Minibinder variants against a Macrococcus YokE-like PH domain-containing protein

The target, a YokE-like PH domain-containing protein from Macrococcus, has the sequence: MNKFRQITASELFPTEQLGPEIYGTVHFQVGETSEFSGAYITTNERLFMNVDMGEKVYERVVGYNEMNDASLTDDGVLLDFHMGGIPMTNITKGDAEEFVDFVNHQIEKVKERQNKV

The starting design, a minibinder of 94 residues, has the sequence: HMTEREKALQILRRLFSEGGFDPDVAELVLFPEGDGFYRYAERLDEAQLERILELLQMAAREIEDPYQLWFVAWQIWSAKAVLKKVREEKRRRQ

Computed backbone of the complex, before any changes:
Amino acid sequence: MNKFRQITASELFPTEQLGPEIYGTVHFQVGETSEFSGAYITTNERLFMNVDMGEKVYERVVGYNEMNDASLTDDGVLLDFHMGGIPMTNITKGDAEEFVDFVNHQIEKVKERQNKV
Amino acid sequence: HMTEREKALQILRRLFSEGGFDPDVAELVLFPEGDGFYRYAERLDEAQLERILELLQMAAREIEDPYQLWFVAWQIWSAKAVLKKVREEKRRRQ
């Protein structure tokens, strides 16, 4: 049963386009729970992190400027933020390598814009 | 009649005020815009970071709604990360 909503065109900026998405198990400690079903949805502007909290889906929108990199792991992917990493394991939908490549490309693009004089 | 978000905000505002912080910092926790709370935390000294982390953990025990707890957990993570960084720099200077 998929509780994750689809991102609609009306939510996107005028030049924004959807990219790869992946579904899996997000590892992050919230109270006594540390594993959640999740979906990461990319665009060329931002990343939507969605986590199934039971009655509600938590959605956090992050900019690529908040991230250091993304990487493949033996069990899935790792998103590395300034605070540290959030693993996703047991990928059930999507292409992990394609996702990681896309995210790292966007992070690099943001770093290049910030370094221009 | 209060919503779960209003209840969580009230808890955080009370704890921050009692703990010597501006209660409006609670808004950075529950209504995150980018790395707002992380950047706020970077301006705190080690003692303030230890105190605000303790207050966030106390709030997490009072808040019943898992959705609001997700927001608080993210900022506990932020405070821990900044505190670790501050402690590491202090150790290197010795």

The target site combines strand residues, including Met49, Val51, Tyr58, Arg60, Val61, Phe81 and Ile86, with loop residues such as Phe28, Val30, Met53, His82 and Met83. The starting binder meets it with Tyr67, Trp70, Ala73, Trp74, Trp77 and Ala81 of helix 5, Tyr38 of helix 3, and loop residues Pro32 and Asp35. All structures and binding outcomes here are computed, not measured. Each design is made from, and compared with, the best one so far, called the baseline.

Carrying p.Trp70Phe, the binder is predicted to attach to the target more firmly. The original tryptophan lies against target Phe28, Val30, Val51 and Met53. Phenylalanine keeps these partners and adds Phe36 and Tyr58, suggesting that the smaller ring settles better into this hydrophobic patch. Elsewhere, binder Pro32 and Gly34 gain backbone-to-backbone hydrogen bonds with target Val61, and binder Glu33 rests against the same valine. The mutation is carried forward.

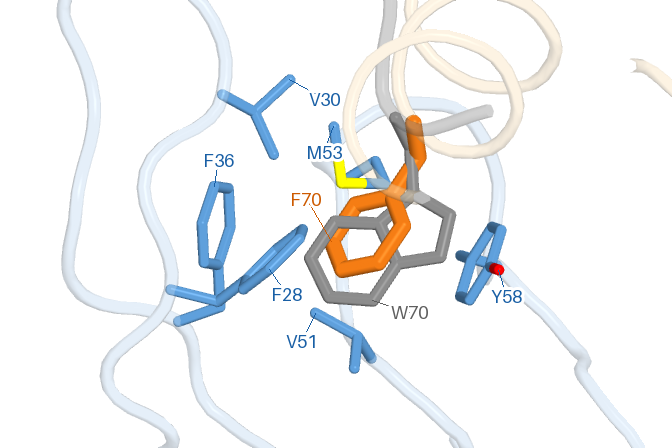
Binder p.Trp70Phe, with the old side chain in gray, the new one in orange, and target Phe28, Val30, Phe36, Val51, Met53 and Tyr58 in blue. Only one of the repeated predictions is pictured each time, with dashes for its possible hydrogen bonds; some don't hold up in repeat predictions, and the text doesn't count them.

Carrying p.Ala81Ser, the binder forms a modelled interaction weaker than that of the baseline. Both alanine and serine touch target Met83 from helix 5, so the contacts do not explain the difference. A hydroxyl with no hydrogen-bond partner on the target may be costly beside methionine. Alanine is retained.

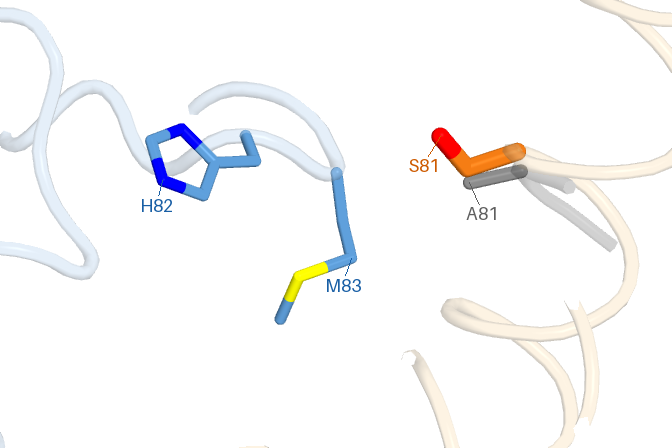
Binder p.Ala81Ser beside target His82 and Met83.

With p.Ala81Met in place, the target is expected to be engaged far worse than by the baseline. Alanine fits against target Met83, whereas the methionine variant cannot be placed reliably on the target. Although methionine is hydrophobic, it probably needs more room than this position offers. The baseline stands.

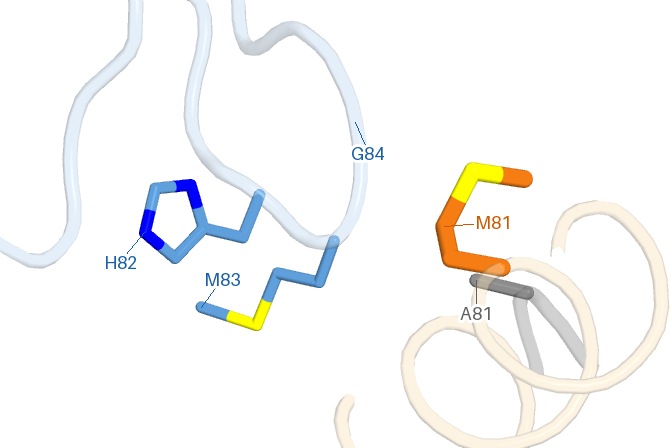
Binder p.Ala81Met with target His82, Met83 and Gly84.

For p.Trp77Ile, predicted binding is greatly weakened relative to the baseline. The helix 5 tryptophan spreads across target Phe28, Phe81, Met83, Gly84, Gly85 and Ile86, and no dependable complex emerges with isoleucine. A side chain that branches close to the backbone may fit this surface less well than a flat ring does. The mutation is dropped.

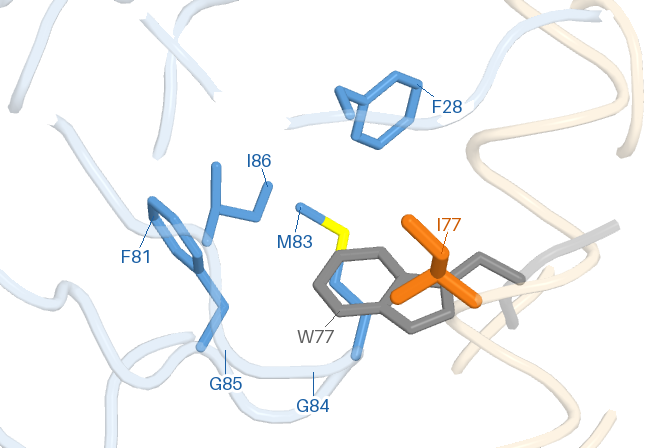
Binder p.Trp77Ile with target Phe28, Phe81 and Met83 through Ile86.

The computed outcome of p.Gly34Tyr with p.Asp65Gln is a strongly destabilized complex. Both positions lie in binder loops. In the baseline, the Gly34 backbone hydrogen-bonds to target Arg60 and Val61, while binder Asp65 only grazes target Lys56. The double mutant has no well-defined binding mode. Tyrosine may disfavor a loop shape that glycine allows, but the two effects cannot be separated, and neither mutation is kept.

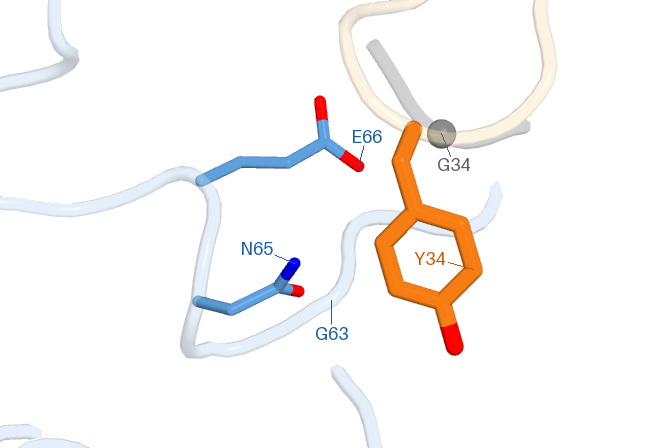
Binder p.Gly34Tyr near target Gly63, Asn65 and Glu66.

The variant with p.Phe70Leu and p.Ser78Phe has a predicted affinity far below the baseline. On helix 5, Phe70 occupies the patch around target Val30, Val51 and Tyr58, and binder Ser78 makes marginal contact with target Met83. How the variant would sit is uncertain. Removing a ring at one position, adding bulk at the other, or both could be responsible. The pair is set aside.

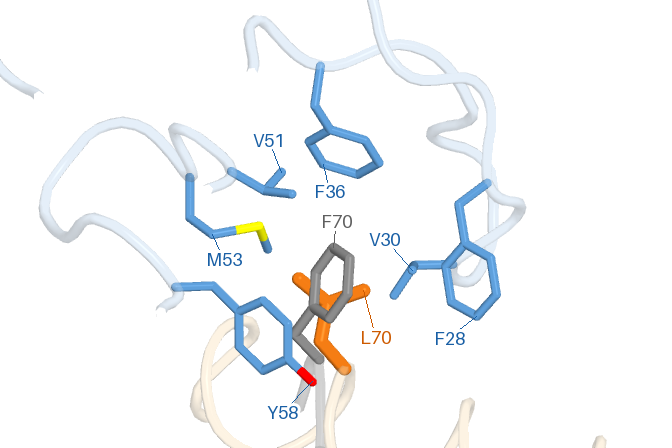
Binder p.Phe70Leu among target Phe28, Val30, Phe36, Val51, Met53 and Tyr58.

Carrying p.Phe70Tyr, the binder is expected to attach much less firmly. Phenylalanine sits among largely nonpolar target side chains, including Phe28, Phe36, Val51 and Met53, but tyrosine yields no trustworthy arrangement. Since the larger tryptophan fits here in the starting design, overall size is an unlikely cause. More plausibly, the hydroxyl at the ring tip lacks space or a polar partner. Phenylalanine stays.

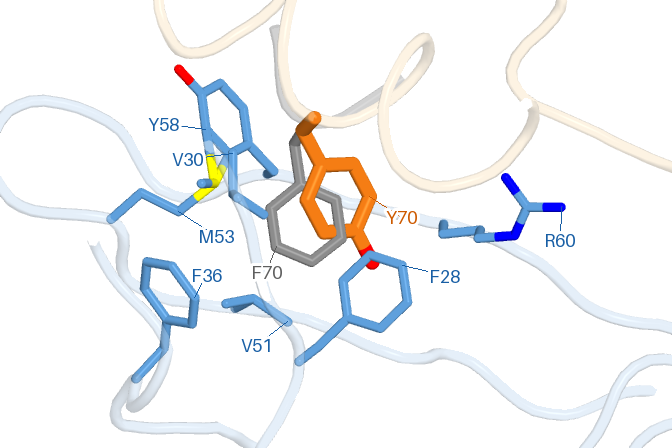
Binder p.Phe70Tyr with target residues including Phe28, Phe36, Val51, Tyr58 and Arg60.

Carrying p.Ala73Asp, the binder forms a predicted interaction far weaker than that of the baseline. The alanine methyl on helix 5 nestles against target Phe28 and Val30. With aspartate the binder finds no convincing placement, perhaps because a carboxylate would have to shed water against these nonpolar residues. The mutation is not adopted.

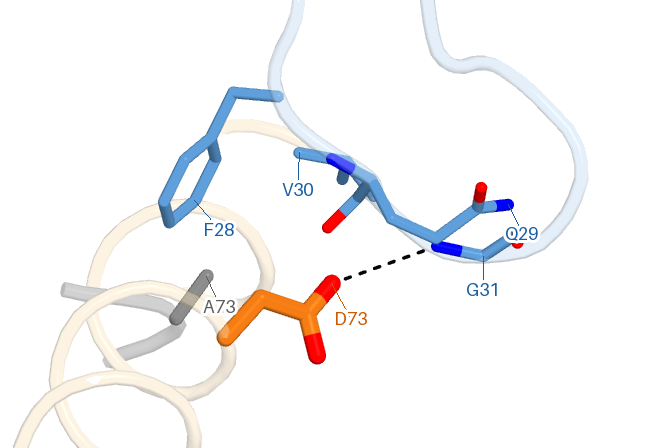
Binder p.Ala73Asp beside target Phe28, Gln29, Val30 and Gly31.

With p.Trp77Gly in place, the target is predicted to be engaged far better than by the baseline. The broad tryptophan contact with target Phe28, Phe81 and Met83 through Ile86 shrinks to a light touch on Met83. Binder Gly34 also loses its hydrogen bond to target Arg60, and binder Tyr38 and Ala73 part from target Met83 and Val30, respectively. In exchange, binder Phe70 reaches target Met49 and binder Trp74 reaches target Val62. One inference is that the bulky ring, despite its contacts, keeps helix 5 from seating these neighbors well. This design becomes the baseline.

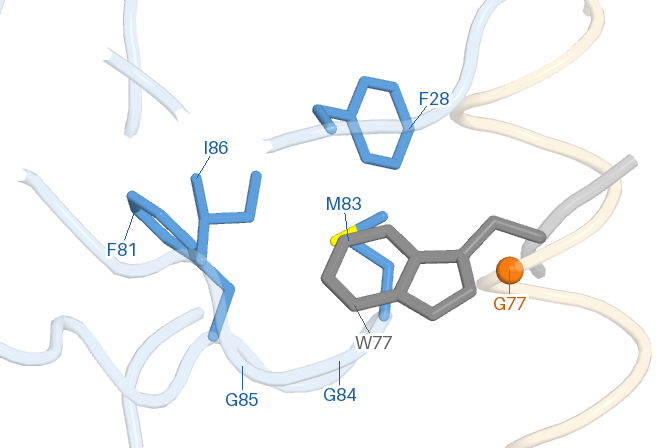
Binder p.Trp77Gly with target Phe28, Phe81 and Met83 through Ile86.

For p.Trp74Asp, computed binding is sharply weakened relative to the baseline. This helix 5 tryptophan contacts target Met49, Arg60, Val62, Phe81, Met83 and Ile86, and the aspartate variant gives no reliable bound structure. A short, charged side chain probably cannot cover so much hydrophobic surface, even with an arginine nearby. Tryptophan is kept.

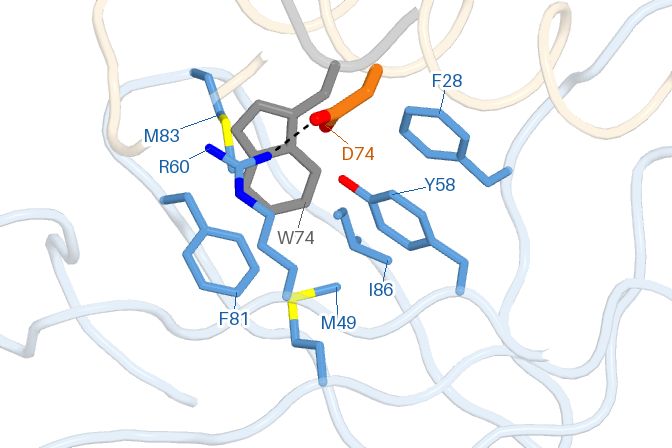
Binder p.Trp74Asp with target residues including Met49, Arg60, Phe81, Met83 and Ile86.

The modelled outcome of p.Phe70Trp is a complex about as stable as the baseline. Both rings contact target Phe28, Val30, Phe36, Met49, Val51, Met53 and Tyr58. The earlier advantage of phenylalanine thus appears to depend on context, and glycine at binder position 77 may let the helix accommodate either ring. The baseline keeps Phe70.

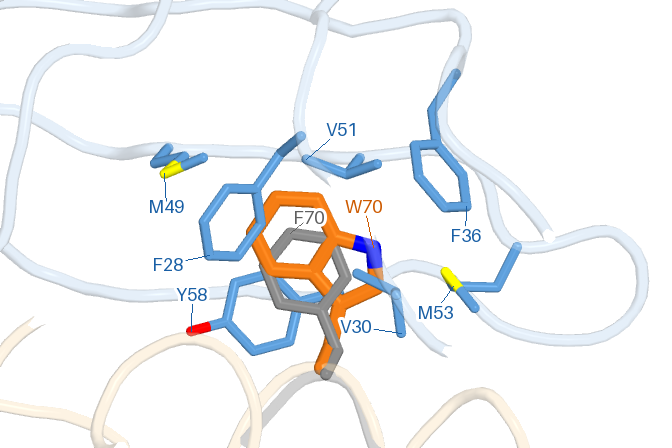
Binder p.Phe70Trp among target Phe28, Val30, Phe36, Met49, Val51, Met53 and Tyr58.

The predicted affinity of the p.Gln75Lys variant sinks below the baseline. Glutamine on helix 5 brushes target Arg60, while lysine makes no lasting target contact. The backbone hydrogen bond to Arg60 shifts from binder Phe31 to Pro32, which loses its bond with target Val61, and binder Trp74 trades target Val62 for Phe28. Repulsion between lysine and arginine could underlie this rearrangement. Glutamine remains.

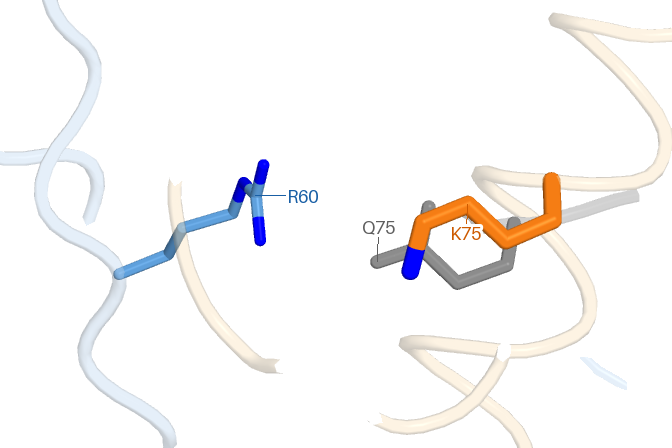
Binder p.Gln75Lys near target Arg60.

Carrying p.Pro32His and p.Trp74Arg, the binder is predicted to attach far less firmly. In the baseline, binder loop residue Pro32 pairs its backbone with target Val61, and binder Trp74 lies between target Arg60 and hydrophobic residues such as Met49 and Phe81. The variant's position on the target is unresolved. A positive charge near Arg60 is a plausible cause, and both charged replacements of Trp74 accompany large losses, but the histidine may also contribute. Neither mutation is retained.

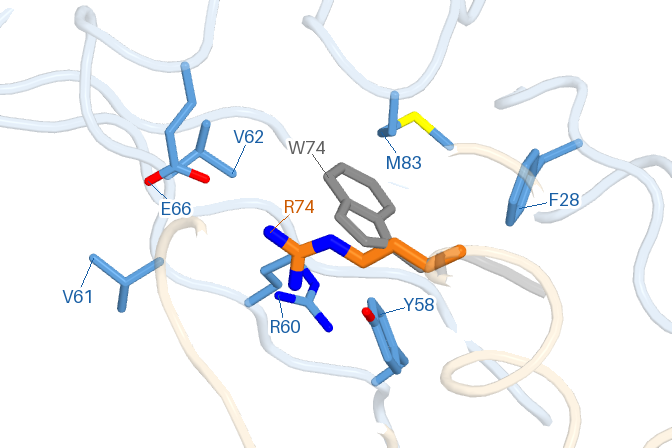
Binder p.Trp74Arg, with the variant laid onto the earlier design's pose, near target Phe28, Tyr58, Arg60, Val62 and Met83.

Carrying p.Phe70Val, the binder forms a computed interaction weaker than that of the baseline. Valine preserves contact with target Val30, Met53 and Tyr58 but no longer reaches Phe28, Phe36, Met49 or Val51. The backbone bond between binder Pro32 and target Val61 also disappears. Valine seems suitably nonpolar but too short to fill the patch, and the baseline is unchanged.

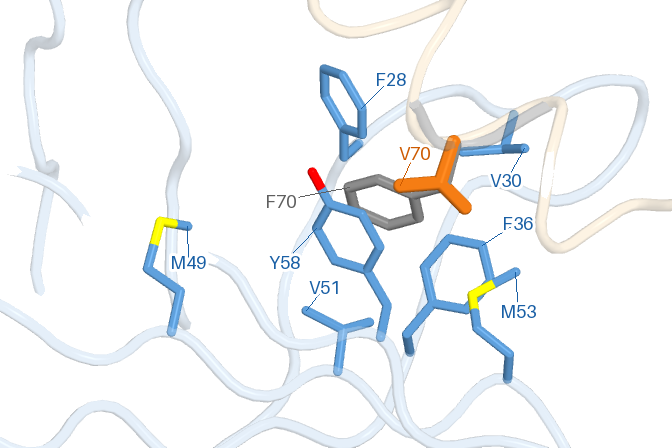
Binder p.Phe70Val among target Phe28, Val30, Phe36, Met49, Val51, Met53 and Tyr58.

With p.Tyr38Ser and p.Phe71Leu in place, the target is expected to be engaged worse than by the baseline. On helix 3, serine gives up the tyrosine's contact with target His82. On helix 5, leucine rests against target Tyr58 as phenylalanine does. Binder Phe31 and Pro32 lose their backbone hydrogen bonds to target Arg60 and Val61, although binder Gly34 gains one to Arg60. The lost histidine contact may matter, but neither mutation is tested alone. Both are dropped.

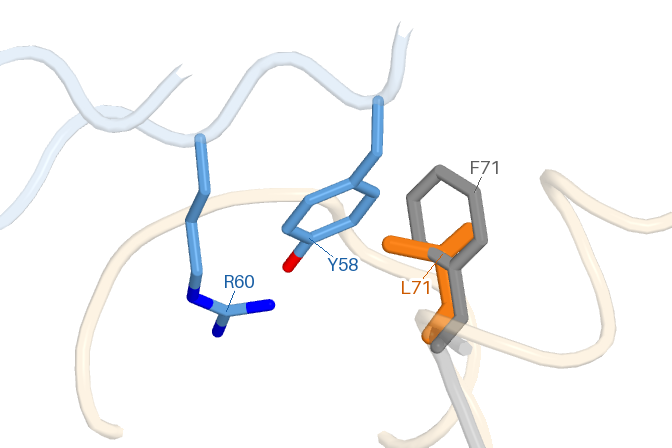
Binder p.Phe71Leu beside target Tyr58 and Arg60.

For p.Phe31Val with p.Ala81Ser, predicted binding is improved relative to the baseline. Binder loop position 31 bonds to target Arg60 through its backbone with either side chain. Binder Ser81 keeps the alanine's contact with target Met83 and adds a hydrogen bond to the target His82 backbone, while binder Ala73 regains target Val30. Serine alone is unfavorable in the earlier Trp77 background, where it lacks this bond, so its value may depend on finding a partner. The gain could also come from valine. Both mutations enter the baseline.

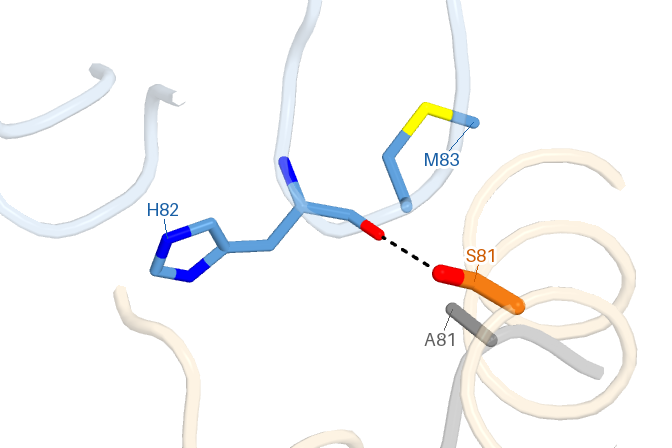
Binder p.Ala81Ser with target His82 and Met83.

The predicted outcome of p.Gly77Phe is a greatly destabilized complex. Glycine scarcely meets target Met83, whereas phenylalanine lies against target Phe28, Met83, Gly84 and Ile86, and binder Phe70 picks up target Phe36. These added contacts do not explain the loss. Together with the tryptophan and isoleucine results, the outcome suggests that bulk here hinders the fit of helix 5. Glycine is retained.

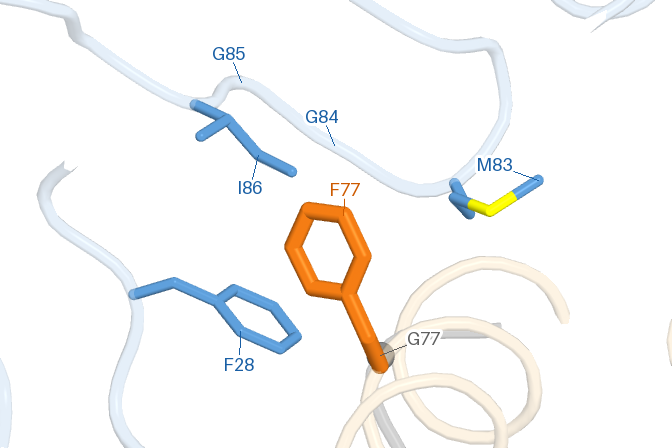
Binder p.Gly77Phe with target Phe28 and Met83 through Ile86.

The expected affinity of the p.Phe71Asn variant rises above the baseline. Phenylalanine on helix 5 simply leans on target Tyr58. Asparagine maintains that contact and hydrogen-bonds to both Tyr58 and target Arg60, so an amide appears better matched to these polar groups. Nearby, binder Asp65 forms a salt bridge with target Lys56, binder Pro66 meets target Met53, and binder Tyr67 hydrogen-bonds to the target Glu59 backbone. The mutation is carried forward.

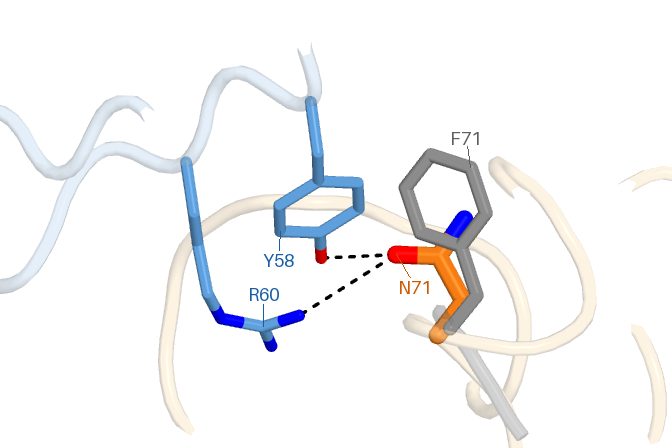
Binder p.Phe71Asn beside target Tyr58 and Arg60.

Carrying p.Ala73Asn, the binder is predicted to attach about as firmly as the baseline. Asparagine keeps the alanine's contact with target Phe28 and exchanges Val30 for a hydrogen bond to the target Gln29 backbone. Binder Asp35 also gains a hydrogen bond to target Asn65. The new bonds may offset the lost packing, and the contrast with aspartate points to charge as the earlier problem, although the baselines differ. Alanine stays.

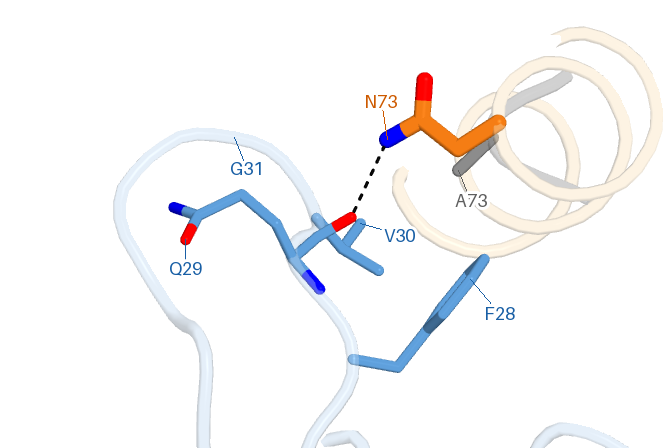
Binder p.Ala73Asn beside target Phe28, Gln29, Val30 and Gly31.

The best design overall combines p.Phe31Val, p.Trp70Phe, p.Phe71Asn, p.Trp77Gly and p.Ala81Ser. It is predicted to bind far better than the starting design, and its interface is modelled with confidence. Its sequence is: HMTEREKALQILRRLFSEGGFDPDVAELVLVPEGDGFYRYAERLDEAQLERILELLQMAAREIEDPYQLFNVAWQIGSAKSVLKKVREEKRRRQ

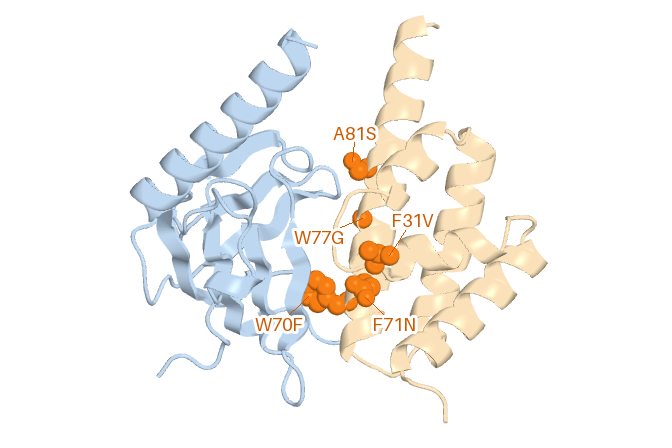
The whole final complex, with the target in pale blue, the binder in pale orange, and side chains that differ from the start as orange spheres.

Against this target, the predictions favor a helix anchored by two aromatic side chains. Binder position 70 suits phenylalanine, or tryptophan once position 77 is glycine, in the patch around target Phe28, Val30, Val51 and Met53. Binder Trp74 covers the adjoining surface of target Met49, Val62, Phe81, Met83 and Ile86. Small residues are favored beside these anchors: glycine at 77, alanine or neutral asparagine at 73, and alanine or a hydrogen-bonded serine at 81.

Around this core, the preferred design has Asn71 bonding to target Tyr58 and Arg60, and Asp65 paired with target Lys56. The binder backbone at 31 and 32 bonds to target Arg60 and Val61, and binder Tyr38 rests on target His82. In the binder, the predictions disfavor bulk at 77 or 81, aspartate at 73 or 74, tyrosine or valine at 70, and lysine at 75. They favor well-seated anchors and polar groups with partners over simply adding contacts.